A lone methionine sits on a strand in this binding site, which also offers aliphatic side chains and a few acidic ones. The target is the tRNA-binding domain of the phenylalanine--tRNA ligase beta subunit from Parasynechococcus marenigrum, and the binder is a 115-residue nanobody. All structures and binding effects below were computed, not measured.

Target sequence: SARAKGVVVGFVKDREKHPNADKLSVCQVDIGSEESIQIVCGAKNVRAGLHVPVAMVGAELPAVNLTIKSGELRGVSSNGMICSLSELGLATESDGIAELDALTDELPALGAPVA

Starting nanobody: QLQLVESGGGLVQAGGSMRLSCAASRNFAVYTVGWHRQAPGKQRELVAKIKYSRTDYADSVKGRFTISRDNTKNTVYLQMNSLKVEDTAVYYCAADLENYVLSYWGQGTQVTVSS

A model of the two together, with the target as the first chain:
Amino acid sequence: SARAKGVVVGFVKDREKHPNADKLSVCQVDIGSEESIQIVCGAKNVRAGLHVPVAMVGAELPAVNLTIKSGELRGVSSNGMICSLSELGLATESDGIAELDALTDELPALGAPVA
Amino acid sequence: QLQLVESGGGLVQAGGSMRLSCAASRNFAVYTVGWHRQAPGKQRELVAKIKYSRTDYADSVKGRFTISRDNTKNTVYLQMNSLKVEDTAVYYCAADLENYVLSYWGQGTQVTVSS
């Protein structure tokens, strides 16, 4: 019964192309705190305006055996992970990050736990 | 950490067949898994990849190579038929988690096709 921990509802406020990598995005993500967190994401469907599951630094994701750490990806800092349903253990298959807007009529507040 | 170990390489005559295996230390069903190869003096190239049941192949191997996945054994296979001398290379298995921009690589297995 291992489940994901440290995953919250976030909102992608801004998405820019990564300066050093064509397939990466640099996202500013609001999780209900005063400052956005910057997350580098490789998913093709990431865009501003999405509500997404955000694994914060320190989050545990048993489905992929990861503990999320802050770091740099090609010279740009990343302080979290925007997740797919399969990475959260909520689906056997998924494509891209989870777009919570399409999955539920009842979005929790920013920063509220997901799943 | 996810560890990948390739096996099944060796010497084979042109026109022959060989199956490579990529065994993972943990469940990697959520990962995209690819086979890459590098011949002496050449750049590493993607040969085949599999995400869930979806497969893609390089034009040079299409129709001759088949990638498959057995998640109960945490293993991805590359079946190589109608081998040519040009297929001689070190073959590497890689597992990618694009949402987090994370890749794991095996150490490679040599495939040598003699005429």

Numbering is sequential along each chain, not by an antibody scheme, and all swaps are in the binder.

## Step 1: Asn99 and Tyr100

Swapping Asn99 to Asp and Tyr100 to Asp in CDR3 made predicted affinity much lower. Asn99 had hydrogen-bonded to target Glu87 and touched target Ile97, while Tyr100 lay against target Leu66, Ile68 and Met81 and bonded to the Lys69 backbone. The variant could not be placed reliably. Putting one acid beside a glutamate and another on a greasy patch could each explain that.

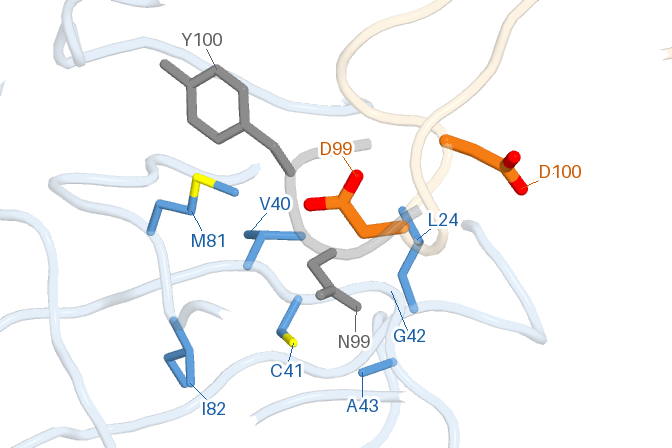
Asn99 to Asp and Tyr100 to Asp overlaid on the earlier pose, with old side chains gray, new ones orange and target residues, including Gly42 and Met81, blue. Here and below, any dashes link polar atoms that lie close in one sampled model; the discussion ignores those that don't recur across predictions.

## Step 2: Asn99

Asn99 to Thr raised predicted affinity over the start. Threonine kept the hydrogen bond to target Glu87 and the packing against Glu87 and Ile97, and its backbone gained a hydrogen bond to that of target Gly42. Its short, branched side chain may have helped seat the loop. This became the working design.

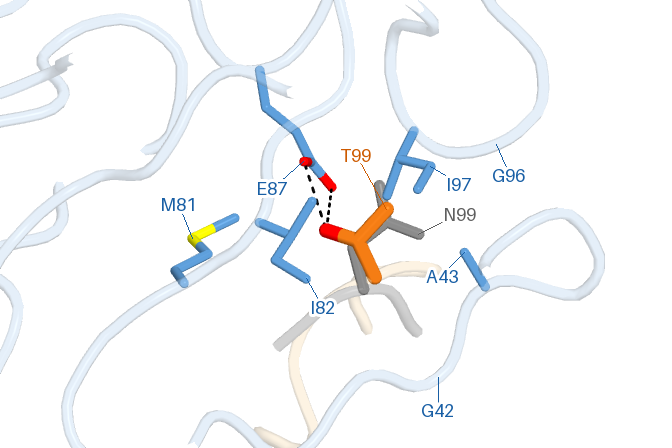
Asn99 to Thr near target Gly42, Glu87 and Ile97.

## Step 3: Thr99

Thr99 to Leu was computed to be strongly unfavorable. The threonine's contacts with target Gly42, Glu87 and Ile97 gave way to an uncertain binding mode. Leucine is bulkier and has no hydroxyl to offer the glutamate, either of which could have mattered.

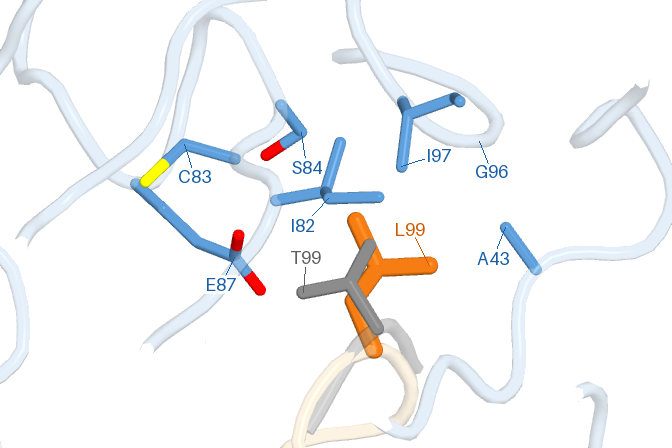
Thr99 to Leu beside target Ser84, Glu87 and Ile97.

## Step 4: Tyr31

In CDR1, Tyr31 to Gln gave a poorer predicted binder. Tyrosine had both rested on target Val64 and hydrogen-bonded to its backbone, whereas glutamine only grazed it. The rigid ring probably supplied packing and reach that a flexible amide could not.

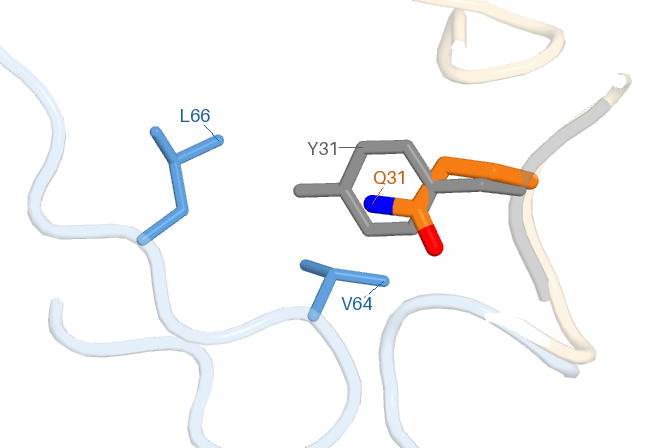
Tyr31 to Gln with target Val64 and Leu66.

## Step 5: Val30 and Asp96

With Val30 to Leu and Asp96 to Gly together, predicted affinity was far lower. Val30 in CDR1 had touched target Val64, Ser86 and Glu87, while Asp96 in CDR3 had no lasting target contact. No dependable complex emerged. Glycine may have loosened the base of CDR3, but this pair did not separate the two effects.

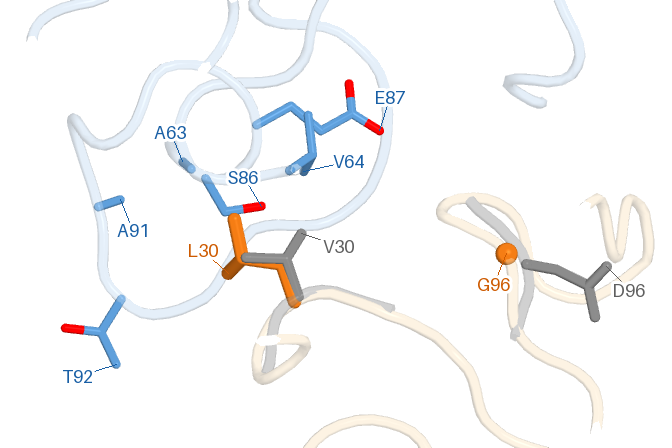
Val30 to Leu and Asp96 to Gly on the earlier pose, near target Val64, Ser86 and Glu87.

## Step 6: Tyr100

Tyr100 to Val produced a much poorer predicted binder. In the working design the ring covered target Leu66 and Met81, and without it the nanobody had no convincing placement. Valine is hydrophobic too, but was probably too short to span that patch.

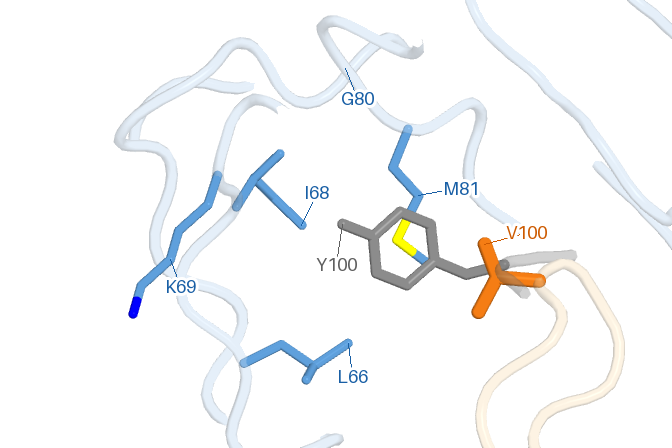
Tyr100 to Val near target Leu66, Ile68 and Met81.

## Step 7: Arg54

Arg54 to Tyr in CDR2 left predicted affinity about the same. A salt bridge to target Asp95 was exchanged for a glancing contact with target Glu93. That suggests the bridge contributed little, as is common for charge pairs exposed to water. The working design kept arginine.

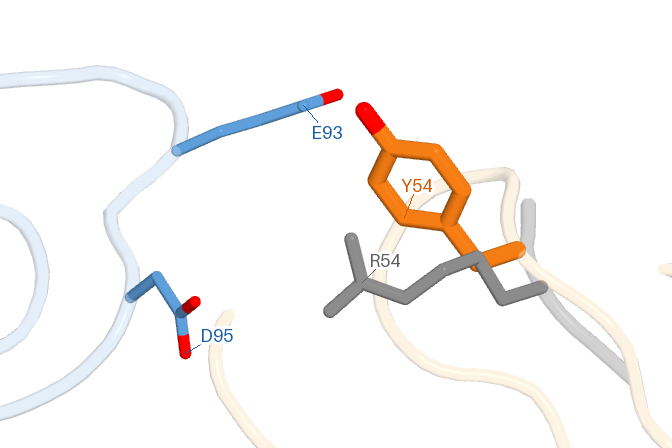
Arg54 to Tyr with target Glu93 and Asp95.

## Step 8: Thr99 and Val101

Combining Thr99 to Lys with Val101 to Phe was computed to be highly unfavorable. Thr99 had bonded to target Gly42 and Glu87, and Val101 had sat against target Leu24 and Leu73, but the variant's position was unresolved. Although lysine complements a glutamate in charge, both swaps added bulk, and either may have crowded the loop.

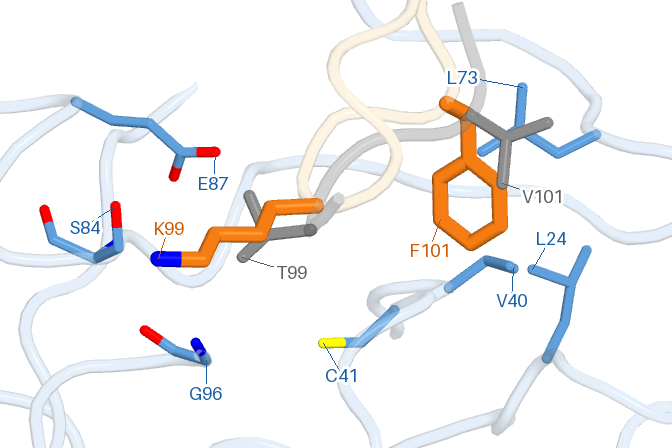
Thr99 to Lys and Val101 to Phe on the earlier pose, with target Leu24, Leu73 and Glu87.

## Step 9: Leu97

Predicted affinity fell sharply with Leu97 to Arg. This CDR3 leucine had packed against target Val64, and the arginine variant yielded no trustworthy pose. A long, charged side chain likely suited that nonpolar contact badly.

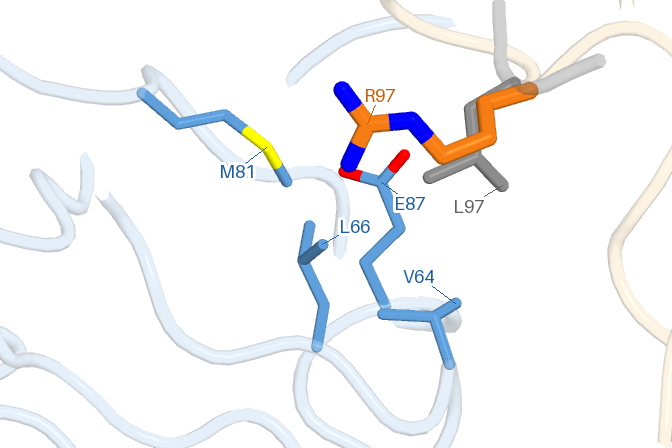
Leu97 to Arg near target Val64, Leu66 and Met81.

## Step 10: Val30 and Val101

Val30 to Leu plus Val101 to Pro gave a much better predicted binder, which became the working design. Leu30 still touched target Val64 and Ser86, and reached Ala63 in place of Glu87. Pro101 kept the valine's contacts with target Leu24 and Leu73.

CDR3 also rearranged. The backbone bond to target Gly42 passed from binder Thr99 to Glu98, Thr99 left target Ile97, and binder Leu102 left target Leu66. Proline may have stiffened a useful loop shape while leucine filled more space, but neither was tested alone. The result did show that Leu30, also present in step 5, could be accommodated.

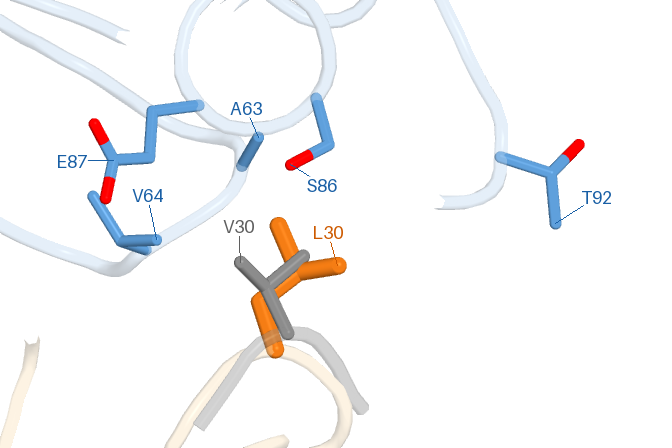
Val30 to Leu beside target Ala63, Val64 and Ser86.

## Step 11: Leu97

Against the new working design, Leu97 to Asp was computed to be very unfavorable. Where leucine had rested on target Val64, aspartate left the complex poorly defined. With both charges now disfavored here, the likely requirement was nonpolar packing.

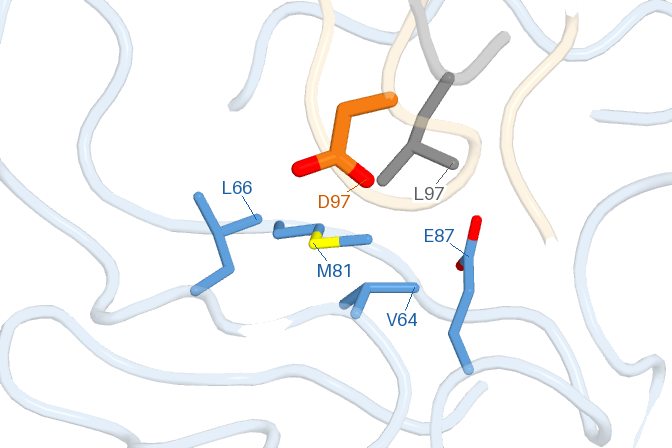
Leu97 to Asp on the earlier pose, near target Val64, Met81 and Glu87.

## Step 12: Tyr100 and Tyr104

Swapping Tyr100 to Thr and Tyr104 to Thr lowered predicted affinity greatly. Thr100 retained target Met81 but no longer reached Leu66 or Ile68, and binder position 104 lost its faint contact with target Leu66. Binder Pro101 shifted from target Leu73 to Gly42, whose backbone bond returned from binder Glu98 to Thr99. Given step 6, losing the ring at 100 was the likelier cause, though the other swap may have contributed.

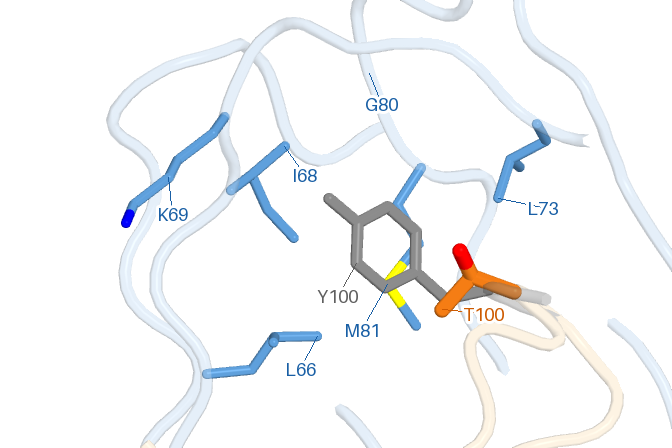
Tyr100 to Thr with target Leu66, Ile68 and Met81.

## Step 13: Leu102

Leu102 to Phe in CDR3 was computed to be favorable and was carried forward. Leucine had touched only target Leu73, while phenylalanine spread across Gly71, Leu73 and Ser78. Binder Tyr100 also regained its hydrogen bond to the target Lys69 backbone. A flat ring plausibly suited the open surface left by small residues like glycine and serine.

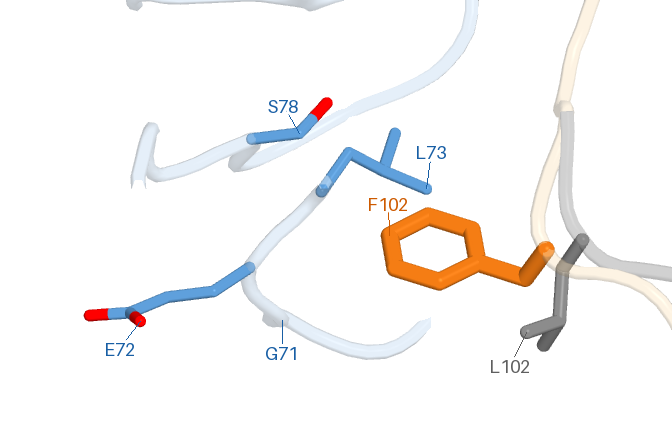
Leu102 to Phe near target Gly71, Leu73 and Ser78.

## Step 14: Asp96 and Thr99

Predicted affinity was essentially unchanged by Asp96 to Thr with Thr99 to Ser. Binder position 96 still made no steady contact. Ser99 held the hydrogen bond to target Glu87 without the threonine's packing, and binder Pro101 picked up target Val40. A small hydroxyl side chain seemed sufficient at 99, but neither swap was kept.

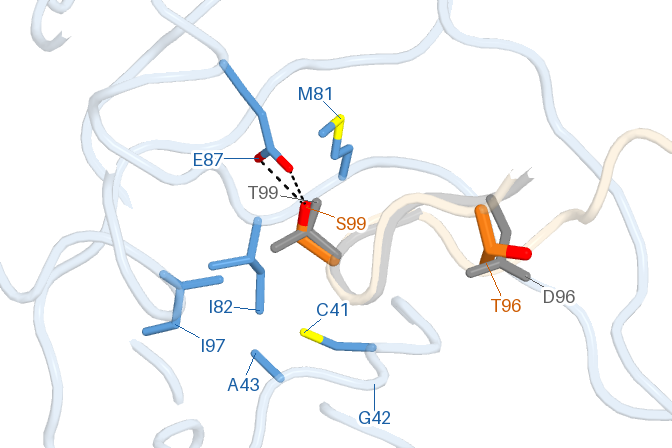
Thr99 to Ser and Asp96 to Thr, with target Gly42, Glu87 and Ile97.

## Step 15: Glu98 and Phe102

Glu98 to Thr paired with Phe102 to Thr made a far poorer predicted binder. Thr98 preserved the backbone bond to target Gly42 and added packing there. Thr102, however, lost target Gly71 and Ser78 and only brushed Leu73. The salt bridge from binder Lys51 to target Asp95 also disappeared, as did the bond from Tyr100 to target Lys69. The contacts pointed toward the missing ring, without clearing the swap at 98.

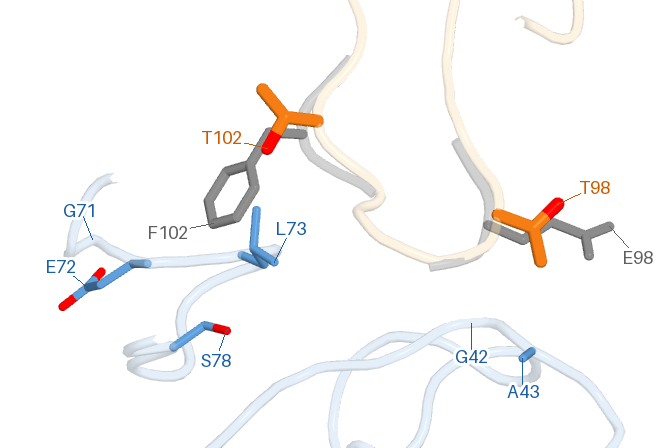
Glu98 to Thr and Phe102 to Thr near target Gly42, Gly71, Leu73 and Ser78.

## Step 16: Thr99

Thr99 to Leu, now in the design carrying Leu30, Pro101 and Phe102, gave much lower predicted affinity. This time leucine had a defined position, against target Ala43, Cys83, Ser84, Glu87, Gly96 and Ile97, but the hydrogen bond to Glu87 was gone. Broader packing apparently could not compensate for covering a carboxylate while removing its polar partner.

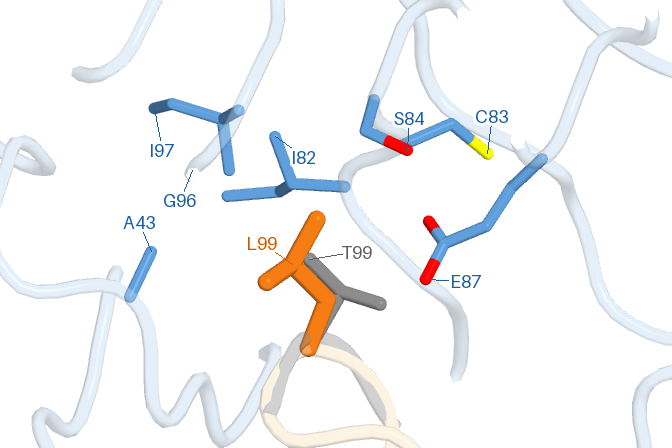
Thr99 to Leu among target Ala43, Cys83, Ser84, Glu87 and Ile97.

## Step 17: Tyr100

Tyr100 to Leu was computed to be strongly unfavorable. Tyrosine had covered target Leu66, Ile68 and Met81 and bonded to the Lys69 backbone, and the leucine variant could not be positioned with confidence. Even an aliphatic residue larger than valine seemed unable to replace the ring and its hydroxyl.

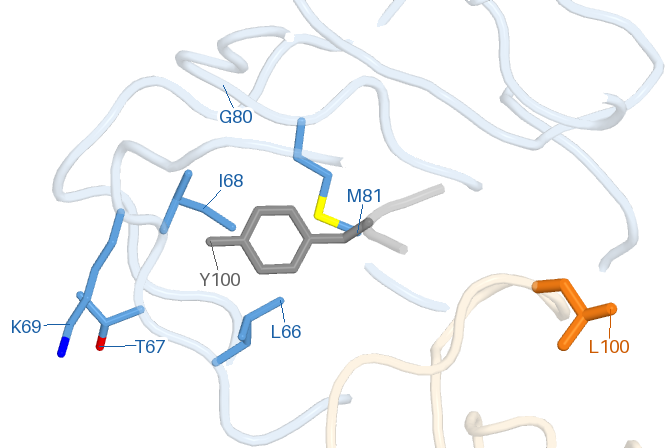
Tyr100 to Leu on the earlier pose, with target Leu66, Ile68, Lys69 and Met81.

## Step 18: Leu97 and Glu98

With Leu97 to Trp and Glu98 to Ser, predicted affinity was far lower. The nanobody took a different pose, in which Trp97 met target Thr104 and Pro108 and bonded to the Pro113 backbone instead of resting on Val64. Ser98 made no steady contact, losing the bond to target Gly42. Tryptophan may have been too large for the original site, but its effect was not isolated.

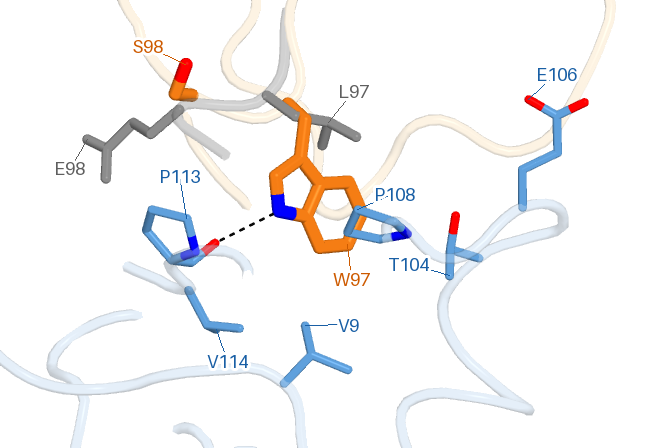
Leu97 to Trp and Glu98 to Ser, with the old binder laid onto the new pose near target Thr104, Pro108 and Pro113.

## The resulting design

The best design came from step 13 and carried Val30 to Leu, Asn99 to Thr, Val101 to Pro and Leu102 to Phe. It was a much better predicted binder than the start, with a confidently modeled interface.

Final sequence: QLQLVESGGGLVQAGGSMRLSCAASRNFALYTVGWHRQAPGKQRELVAKIKYSRTDYADSVKGRFTISRDNTKNTVYLQMNSLKVEDTAVYYCAADLETYPFSYWGQGTQVTVSS

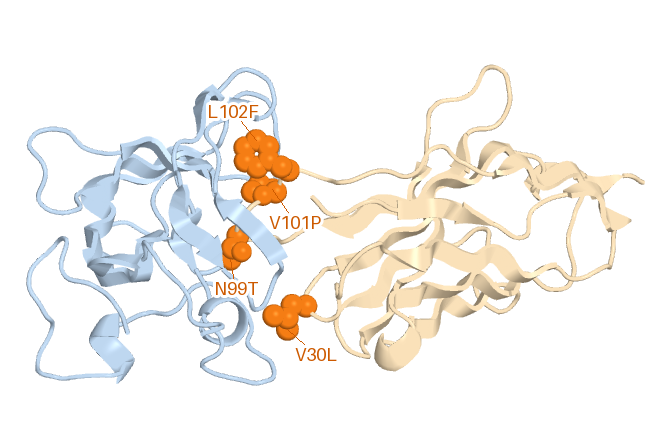
The whole final complex, with the target pale blue, the binder pale orange and side chains that differ from the start as orange spheres.

The predictions favored an interface carried mainly by CDR3. That meant tyrosine at 100 over target Leu66, Ile68 and Met81, phenylalanine at 102 across target Gly71, Leu73 and Ser78, and a medium-sized nonpolar residue such as leucine at 97 against target Val64. Position 99 did best with a small hydrogen-bond donor for target Glu87, with the neighboring binder backbone paired to target Gly42.

Leu30 and Pro101 were favored as a pair, and Tyr31 was preferred to glutamine at target Val64. Binder positions 54 and 96 looked more forgiving, accepting tyrosine and threonine respectively, though glycine at 96 remained suspect. The predictions argued against charge at binder position 97, leucine at 99 and aliphatic replacements for Tyr100. On the weaker evidence of paired swaps, they also discouraged charge at 99, large aromatics at 97 or 101, and a small polar residue at 102.